The target was a DUF3293 domain-containing protein from Leptospira ognonensis.

Target sequence: MADIKSYYLATNYKVAVFTLPIRIGQIHPELEALLLSYGHTQWCYLTSWNPRSQWQELETNQSRNKELLSMIEETPSYKVFPGVGESPDGDWSEESFLILGMDEKAGYRLAVKFEQNAFVCGEKGSVAKLVMTELS

Starting binder, a nanobody of 115 residues: QVQLVESGGGLVQAGGSLRLSCAASGFTGIPSLMYWYRQAPGKEREWVAAIFTSGSLQEYADSVKGRFTISRDNAKNTVYLQMNSLKPEDTAVYYCYVNFGGKYWGQGTQVTVSA

Computed backbone of the complex, before any changes:
């Protein structure tokens, strides 16, 4: 899905504690500082809203994210911050989590479990990257 | 056409409490994340708190953790900030903020905490 990948690349990955969104292909100075302060080197940005990019009712999406958060919290070393993935023109948004301490493999497993077409992750000192999932 | 209207500010003694409200109107839906910011005289505007639409996750600036509580009433499209154990350094204009289809700030409500 070339169109959907381009959409993810253009998305503003906002975090409540940051002044600027995370952008794929960029290093984010506030995120670098946050990682250092918590002693983490890896992070993921995840949502369970709108599985397979299919619109869902708000209550359904909220229930899905409660489940995702519960699973994230099974790992006490993760630190979670509220975020919102926002479309380039600002007409679409999805409640999301920034998770410090989560590596790419753990993020991938959760993204697939919640039927997400993609997620964002990275390592301290490296650019944010988009990971496309393979859903059956 | 989006409007955010804050209320509930005022003068209070140190150690007191205030509850701020922010009524949102003109949105086509419920914003997924709503914020409080504040700006003290001569200082940069700073983030105070944020909350998801679901109410399942909130986050606070370190300076207010344990004293302030953010909450939402989605039926009224309103966000609240309960401020307890107020200190003179909490004196500021408090703003409601939403970034959904644009950047929208309320007019602000003044909170003044006297020693």
């Amino acid at each position: 899905m070339a169109d959907i990948k381009s959409y993810y690349l253009a998305t503003n990955y906002k975090v409540a504690v940051f002044t600027l969104p995370i952008r794929i292909g960029q290093i984010h100075p506030e995120l670098e500082a946050l990682l250092l302060s918590y002693g983490h080197t890896q992070w993921c940005y995840l949502t369970s809203w709108n599985p397979r990019s299919q619109w869902q009712e708000l209550e359904t999406n909220q229930s899905r994210n409660k489940e995702l958060l519960s699973m994230i919290e099974e790992t006490p070393s993760y630190k979670v911050f509220p975020g919102v993935g926002e479309s380039p023109d600002g007409d679409w948004s999805e409640e999301s989590f920034l998770i410090l301490g989560m590596d790419e493999k753990a993020g991938y497993r959760l993204a697939v479990k919640f039927e997400q077409n993609a997620f964002v992750c990275g390592e301290k000192g490296s650019v944010a990257k988009l990971v496309m999932t393979e859903l059956s | 056409q989006v409007q955010l209207v804050e209320s509930g500010g005022g003068l209070v003694q140190a150690g007191g409490s205030l509850r701020l409200s922010c009524a949102a109107s003109g949105f086509t839906g419920i914003p997924s994340l709503m914020y409080w910011y504040r700006q003290a005289p001569g200082k940069e505007r700073e983030w105070v708190a944020a909350i998801f639409t679901s109410g399942s996750l909130q986050e606070y600036a370190d300076s207010v953790k344990g004293r302030f509580t953010i909450s939402r009433d989605n039926a009224k499209n309103t966000v609240y900030l309960q401020m307890n154990s107020l200190k003179p350094e909490d004196t500021a204009v408090y703003y409601c903020y939403v970034n959904f289809g644009g950047k929208y700030w309320g007019q602000g409500t003044q909170v003044t905490v006297s020693a």

The site lay across several target strands, including Val80 to Val84 and Glu95 to Phe97. Helices bearing Leu58, Gln62 and Lys66 and loops bearing Ala16, Val17 and Trp49 completed it. Residues are numbered sequentially along each chain, not by an antibody scheme.

All structures and binding outcomes here were computed rather than measured. Each trial made one or more substitutions in the best nanobody so far, called the reference, and was compared with it.

## Trial 1: CDR1 and CDR3

With p.Leu33Pro/p.Tyr35Leu/p.Asn99Arg, the nanobody was predicted to bind worse than the starting design. Neither version could be placed reliably on the target, so contacts offered no explanation, and none of the three substitutions could be singled out.

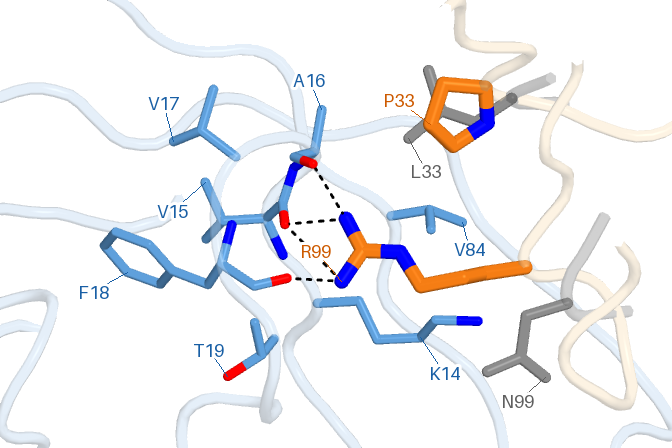
The substitutions p.Asn99Arg and p.Leu33Pro with target Lys14 to Thr19 and Val84, showing old side chains in gray, new ones in orange and target residues in blue. Here and below, any dashes link polar atoms that lie close in one sampled model; only those that persist from model to model count as bonds in the text.

## Trial 2: CDR2 and CDR3

The combination p.Gln58Ile/p.Asn99Gly/p.Phe100Tyr lowered predicted affinity. The binding mode was again too uncertain to interpret, and the starting design remained the reference.

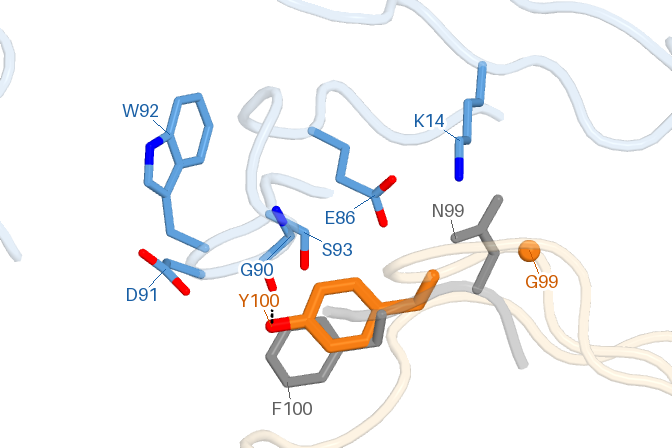
The substitutions p.Phe100Tyr and p.Asn99Gly with target Lys14, Glu86 and Gly90 to Ser93.

## Trial 3: Aspartate at 52

After p.Phe52Asp in CDR2, predicted affinity fell. A large hydrophobic ring had given way to a short, negatively charged side chain, which is costly to bury. That may have mattered, but there was no dependable model of either complex to check it against.

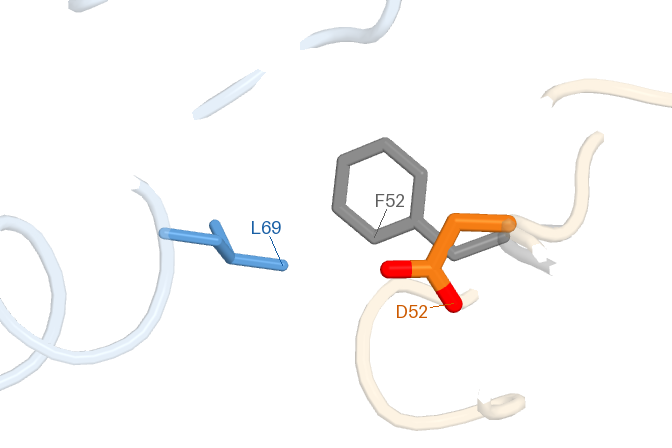
The substitution p.Phe52Asp with target Leu69, the old binder overlaid on the new pose.

## Trial 4: Serine at 53

The CDR2 variant p.Thr53Ser was predicted to bind far better and became the reference. Where the starting design had no settled placement, binder Ser53 now hydrogen-bonded to target Gln62 and Glu95, and its backbone also bonded to Glu95.

Serine keeps threonine's hydroxyl but lacks its methyl group. Plausibly, that methyl had kept the loop from settling against these polar partners, though the uncertain starting complex allowed no direct comparison.

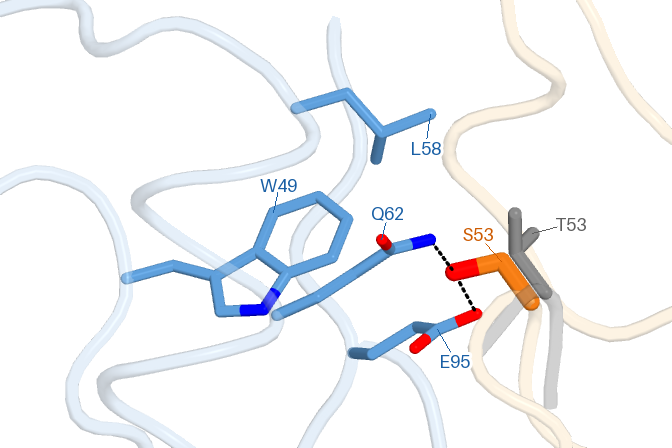
The substitution p.Thr53Ser with target Trp49, Leu58, Gln62 and Glu95.

## Trial 5: A change in each CDR

Combining p.Pro31Val/p.Leu57Met/p.Gly101Ser reduced predicted affinity. In CDR2, binder Leu57 had rested against target Pro82 and Phe97, and methionine kept both while also reaching Val80. Binder position 31 made no lasting contact in either form, and position 101 only grazed target Gly90 before and after. These contacts did not explain the decline, although replacing a proline and a glycine could have altered the loops' preferred shapes.

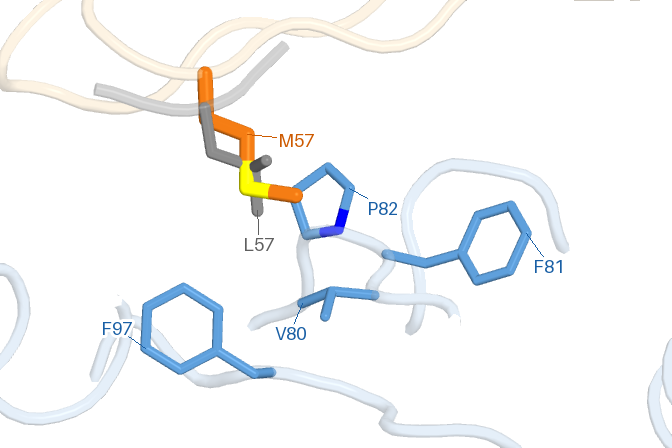
The substitution p.Leu57Met with target Val80, Phe81, Pro82 and Phe97.

## Trial 6: Histidine at 33

With p.Leu33His in CDR1, predicted affinity fell sharply. Binder Leu33 had lain against target Gly83 and Val84 and made a backbone hydrogen bond to Glu95. With histidine, the nanobody could no longer be placed with confidence. A polar, rigid ring probably suited this nonpolar stretch of strand less well than leucine did.

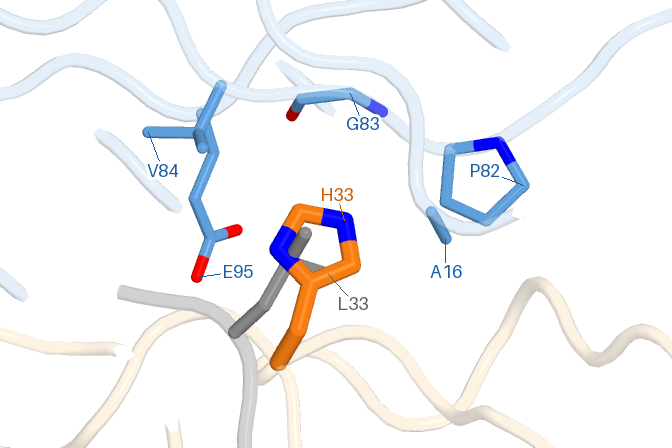
The substitution p.Leu33His with target Ala16, Pro82, Gly83, Val84 and Glu95.

## Trial 7: Methionine at 52

The substitution p.Phe52Met raised predicted affinity and was carried forward alongside Ser53. Both the old and new CDR2 side chains nestled against target Pro82, Glu95 and Phe97. Since the partners were unchanged, the gain may have come from fit: methionine is still hydrophobic, unlike the aspartate tried earlier, but can bend to follow a surface as a ring cannot.

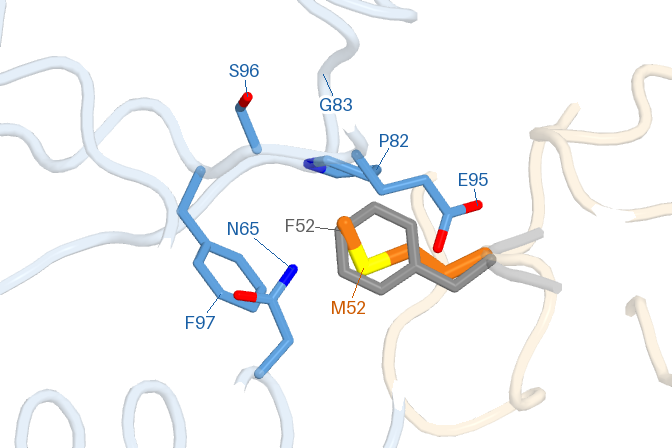
The substitution p.Phe52Met with target residues including Pro82, Glu95 and Phe97.

## Trial 8: Positions 32, 59 and 103

The design carrying p.Ser32Leu/p.Glu59Ser/p.Lys103Asp was predicted to bind better, and all three substitutions entered the reference. In CDR1, binder Ser32 had only brushed target Glu95, whereas leucine packed against both Glu95 and Trp49. In CDR2, Glu59 had touched target Phe81 and Pro82, and serine kept only Pro82. Position 103 in CDR3 had no consistent target contact either way.

Leucine's new contact with an aromatic ring was an appealing explanation, but no variant separated it from the other two changes.

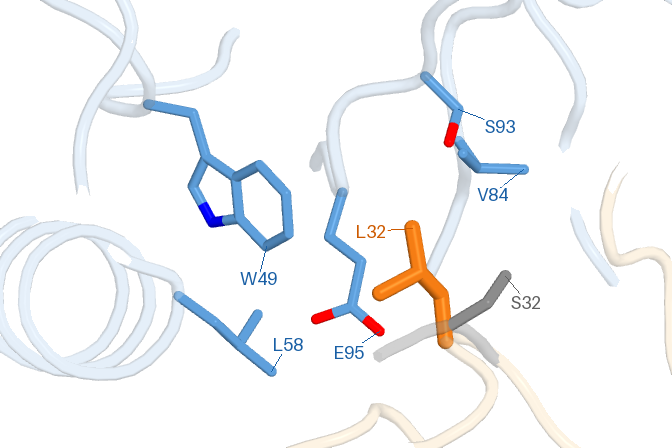
The substitution p.Ser32Leu with target Trp49, Leu58, Val84, Ser93 and Glu95.

## Trial 9: Threonine at 30

Introducing p.Ile30Thr in CDR1 left predicted affinity essentially unchanged, so the reference kept isoleucine. Both side chains leaned on target Leu58, suggesting that this contact could tolerate a smaller, more polar residue.

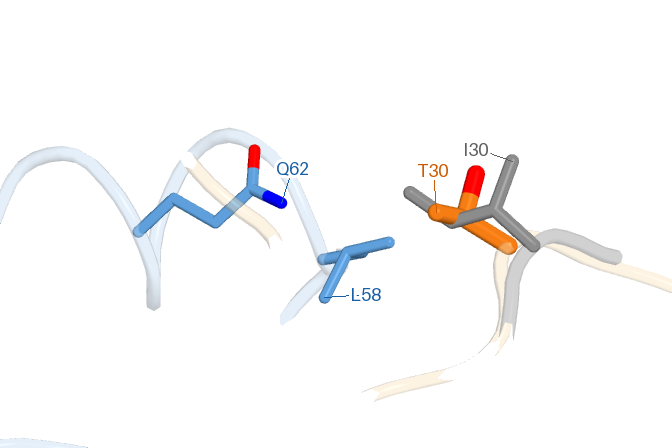
The substitution p.Ile30Thr with target Leu58 and Gln62.

## Trial 10: Methionine at 30

The p.Ile30Met variant was predicted to bind about as well as the reference and was not adopted. Methionine met target Leu58 just as isoleucine had, so branching did not appear to be needed at this position.

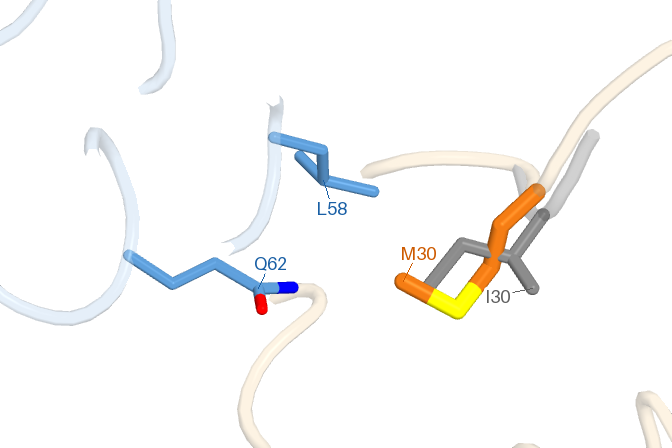
The substitution p.Ile30Met with target Leu58 and Gln62.

## Trial 11: Valine at 59

With p.Ser59Val in CDR2, the nanobody was predicted to bind worse. Serine had contacted only target Pro82, while valine added Val17 and Phe81, and binder Leu33 also gained contact with Pro82. The wider contact did not account for the outcome. One possibility was that a branched, nonpolar side chain fitted less comfortably here than a small polar one.

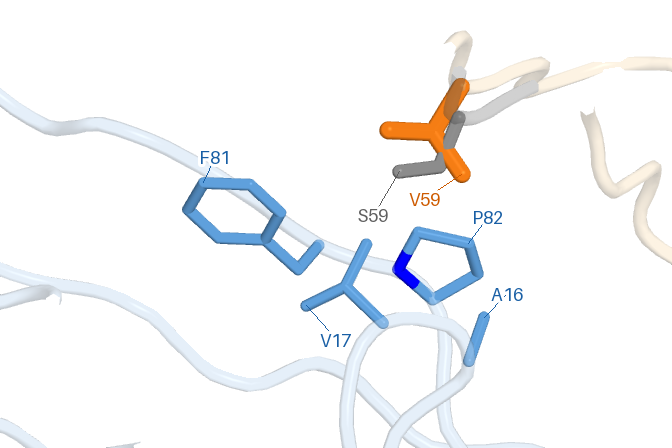
The substitution p.Ser59Val with target Ala16, Val17, Phe81 and Pro82.

## Trial 12: Phenylalanine at 35

The CDR1 substitution p.Tyr35Phe caused a large fall in predicted affinity. Both rings sat against target Ala16, so the contacts left the result unexplained. The only chemical difference was tyrosine's hydroxyl, which seemed to matter even though no hydrogen bond from it to the target was identified.

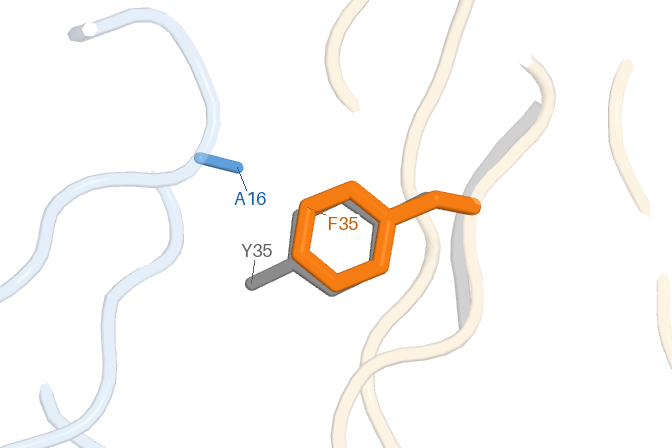
The substitution p.Tyr35Phe with target Ala16.

## Trial 13: Positions 30, 32 and 57

The combination p.Ile30Trp/p.Leu32Asn/p.Leu57Lys was predicted to bind far worse. Binder Trp30 only skimmed target Leu58, where isoleucine had packed. Binder Asn32 traded leucine's contacts with target Trp49 and Glu95 for contact with Val84 and a hydrogen bond to Ser93. Binder Lys57 kept target Pro82 but exchanged Phe81 and Phe97 for Leu69 and Val80.

Losing both leucines' aromatic partners may have been costly, though the share of each substitution was unknown.

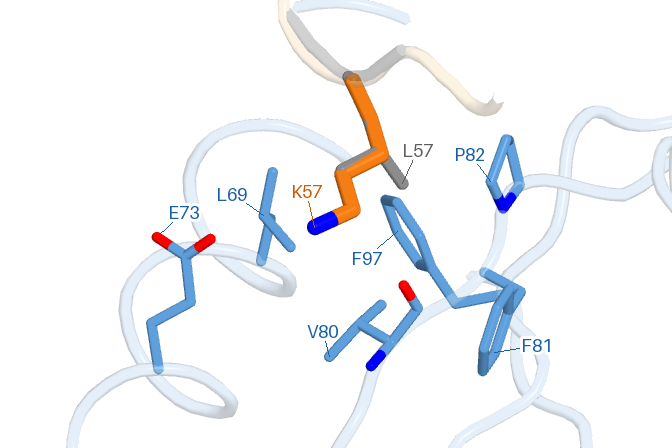
The substitution p.Leu57Lys with target Leu69, Glu73, Val80 to Pro82 and Phe97.

## Trial 14: Tryptophan at 59

After p.Ser59Trp, predicted affinity fell steeply. Tryptophan retained serine's contact with target Pro82, reached Phe97 and hydrogen-bonded to the backbone of Val80. Elsewhere, binder Leu33 met target Pro82, binder Asn99 met target Lys14, and binder Tyr37 hydrogen-bonded to the backbone of target Ala16.

Against those gains, binder Leu57 lost target Pro82 and Phe97, and binder Ser56 lost target Lys66. The bulky ring appeared to displace its CDR2 neighbours, and the new contacts did not seem to compensate.

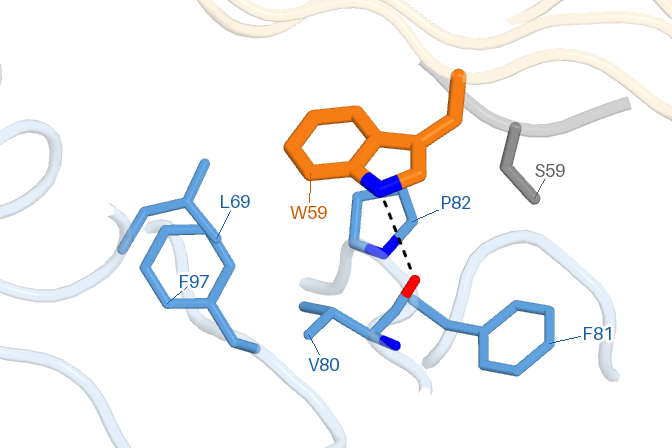
The substitution p.Ser59Trp with target Leu69, Val80 to Pro82 and Phe97.

## Trial 15: Threonine at 57

The p.Leu57Thr variant was predicted to bind far worse. Binder Leu57 had packed against target Phe81, Pro82 and Phe97, whereas threonine made only glancing contact with Leu69, Pro82 and Phe97. Binder Ser56 also lost touch with target Lys66. Threonine was probably too short and polar to cover this hydrophobic patch.

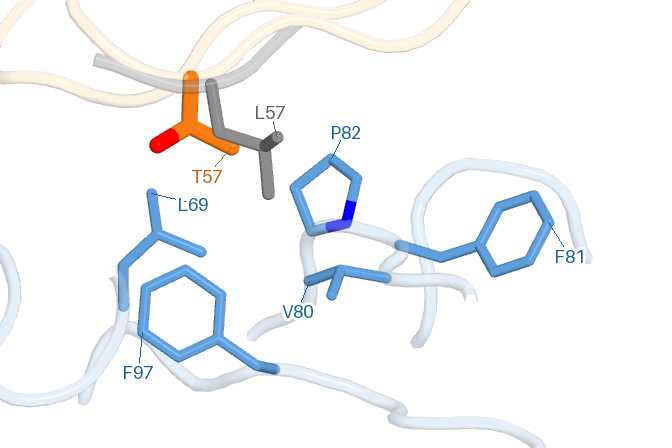
The substitution p.Leu57Thr with target Leu69, Val80 to Pro82 and Phe97.

## What this target wants from a binder

The best design came from trial 8 and was predicted to bind far better than the start. It carried p.Ser32Leu/p.Phe52Met/p.Thr53Ser/p.Glu59Ser/p.Lys103Asp.

Final sequence: QVQLVESGGGLVQAGGSLRLSCAASGFTGIPLLMYWYRQAPGKEREWVAAIMSSGSLQSYADSVKGRFTISRDNAKNTVYLQMNSLKPEDTAVYYCYVNFGGDYWGQGTQVTVSA

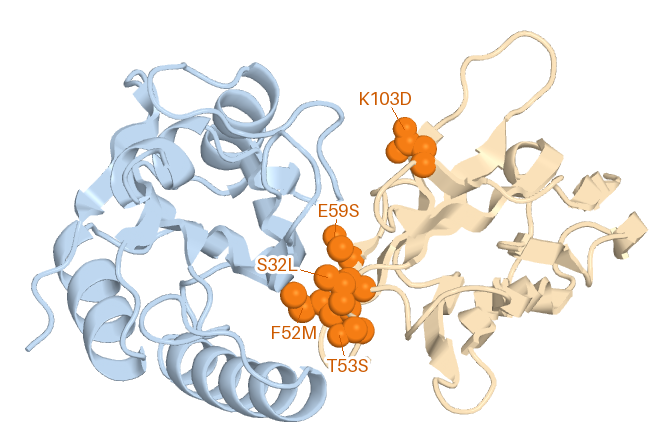
The whole final complex, with the target in pale blue, the binder in pale orange and side chains that differ from the start as orange spheres.

CDR1 and CDR2 carried the confidently modelled interface, helped by framework Trp47 against target Ala16 and Val17. In CDR2, the predictions favored nonaromatic hydrophobic side chains, Met52 and Leu57, over target Pro82 and Phe97. They also favored two serines: Ser53, hydrogen-bonded to target Gln62 and Glu95, and Ser59, which apparently left room for its neighbours.

In CDR1, they favored Leu33 against target Gly83 and Val84, and Tyr35 with its hydroxyl intact. Binder Leu32 against target Trp49 belonged to a favorable combination but was never tested alone. Binder position 30 was more permissive, accepting isoleucine, threonine or methionine.

The predictions argued against aspartate at binder position 52, threonine at 53 or 57, histidine at 33, phenylalanine at 35, and valine or tryptophan at 59. Extra contacts alone did not ensure higher predicted affinity, while a single methyl or hydroxyl group could change it greatly.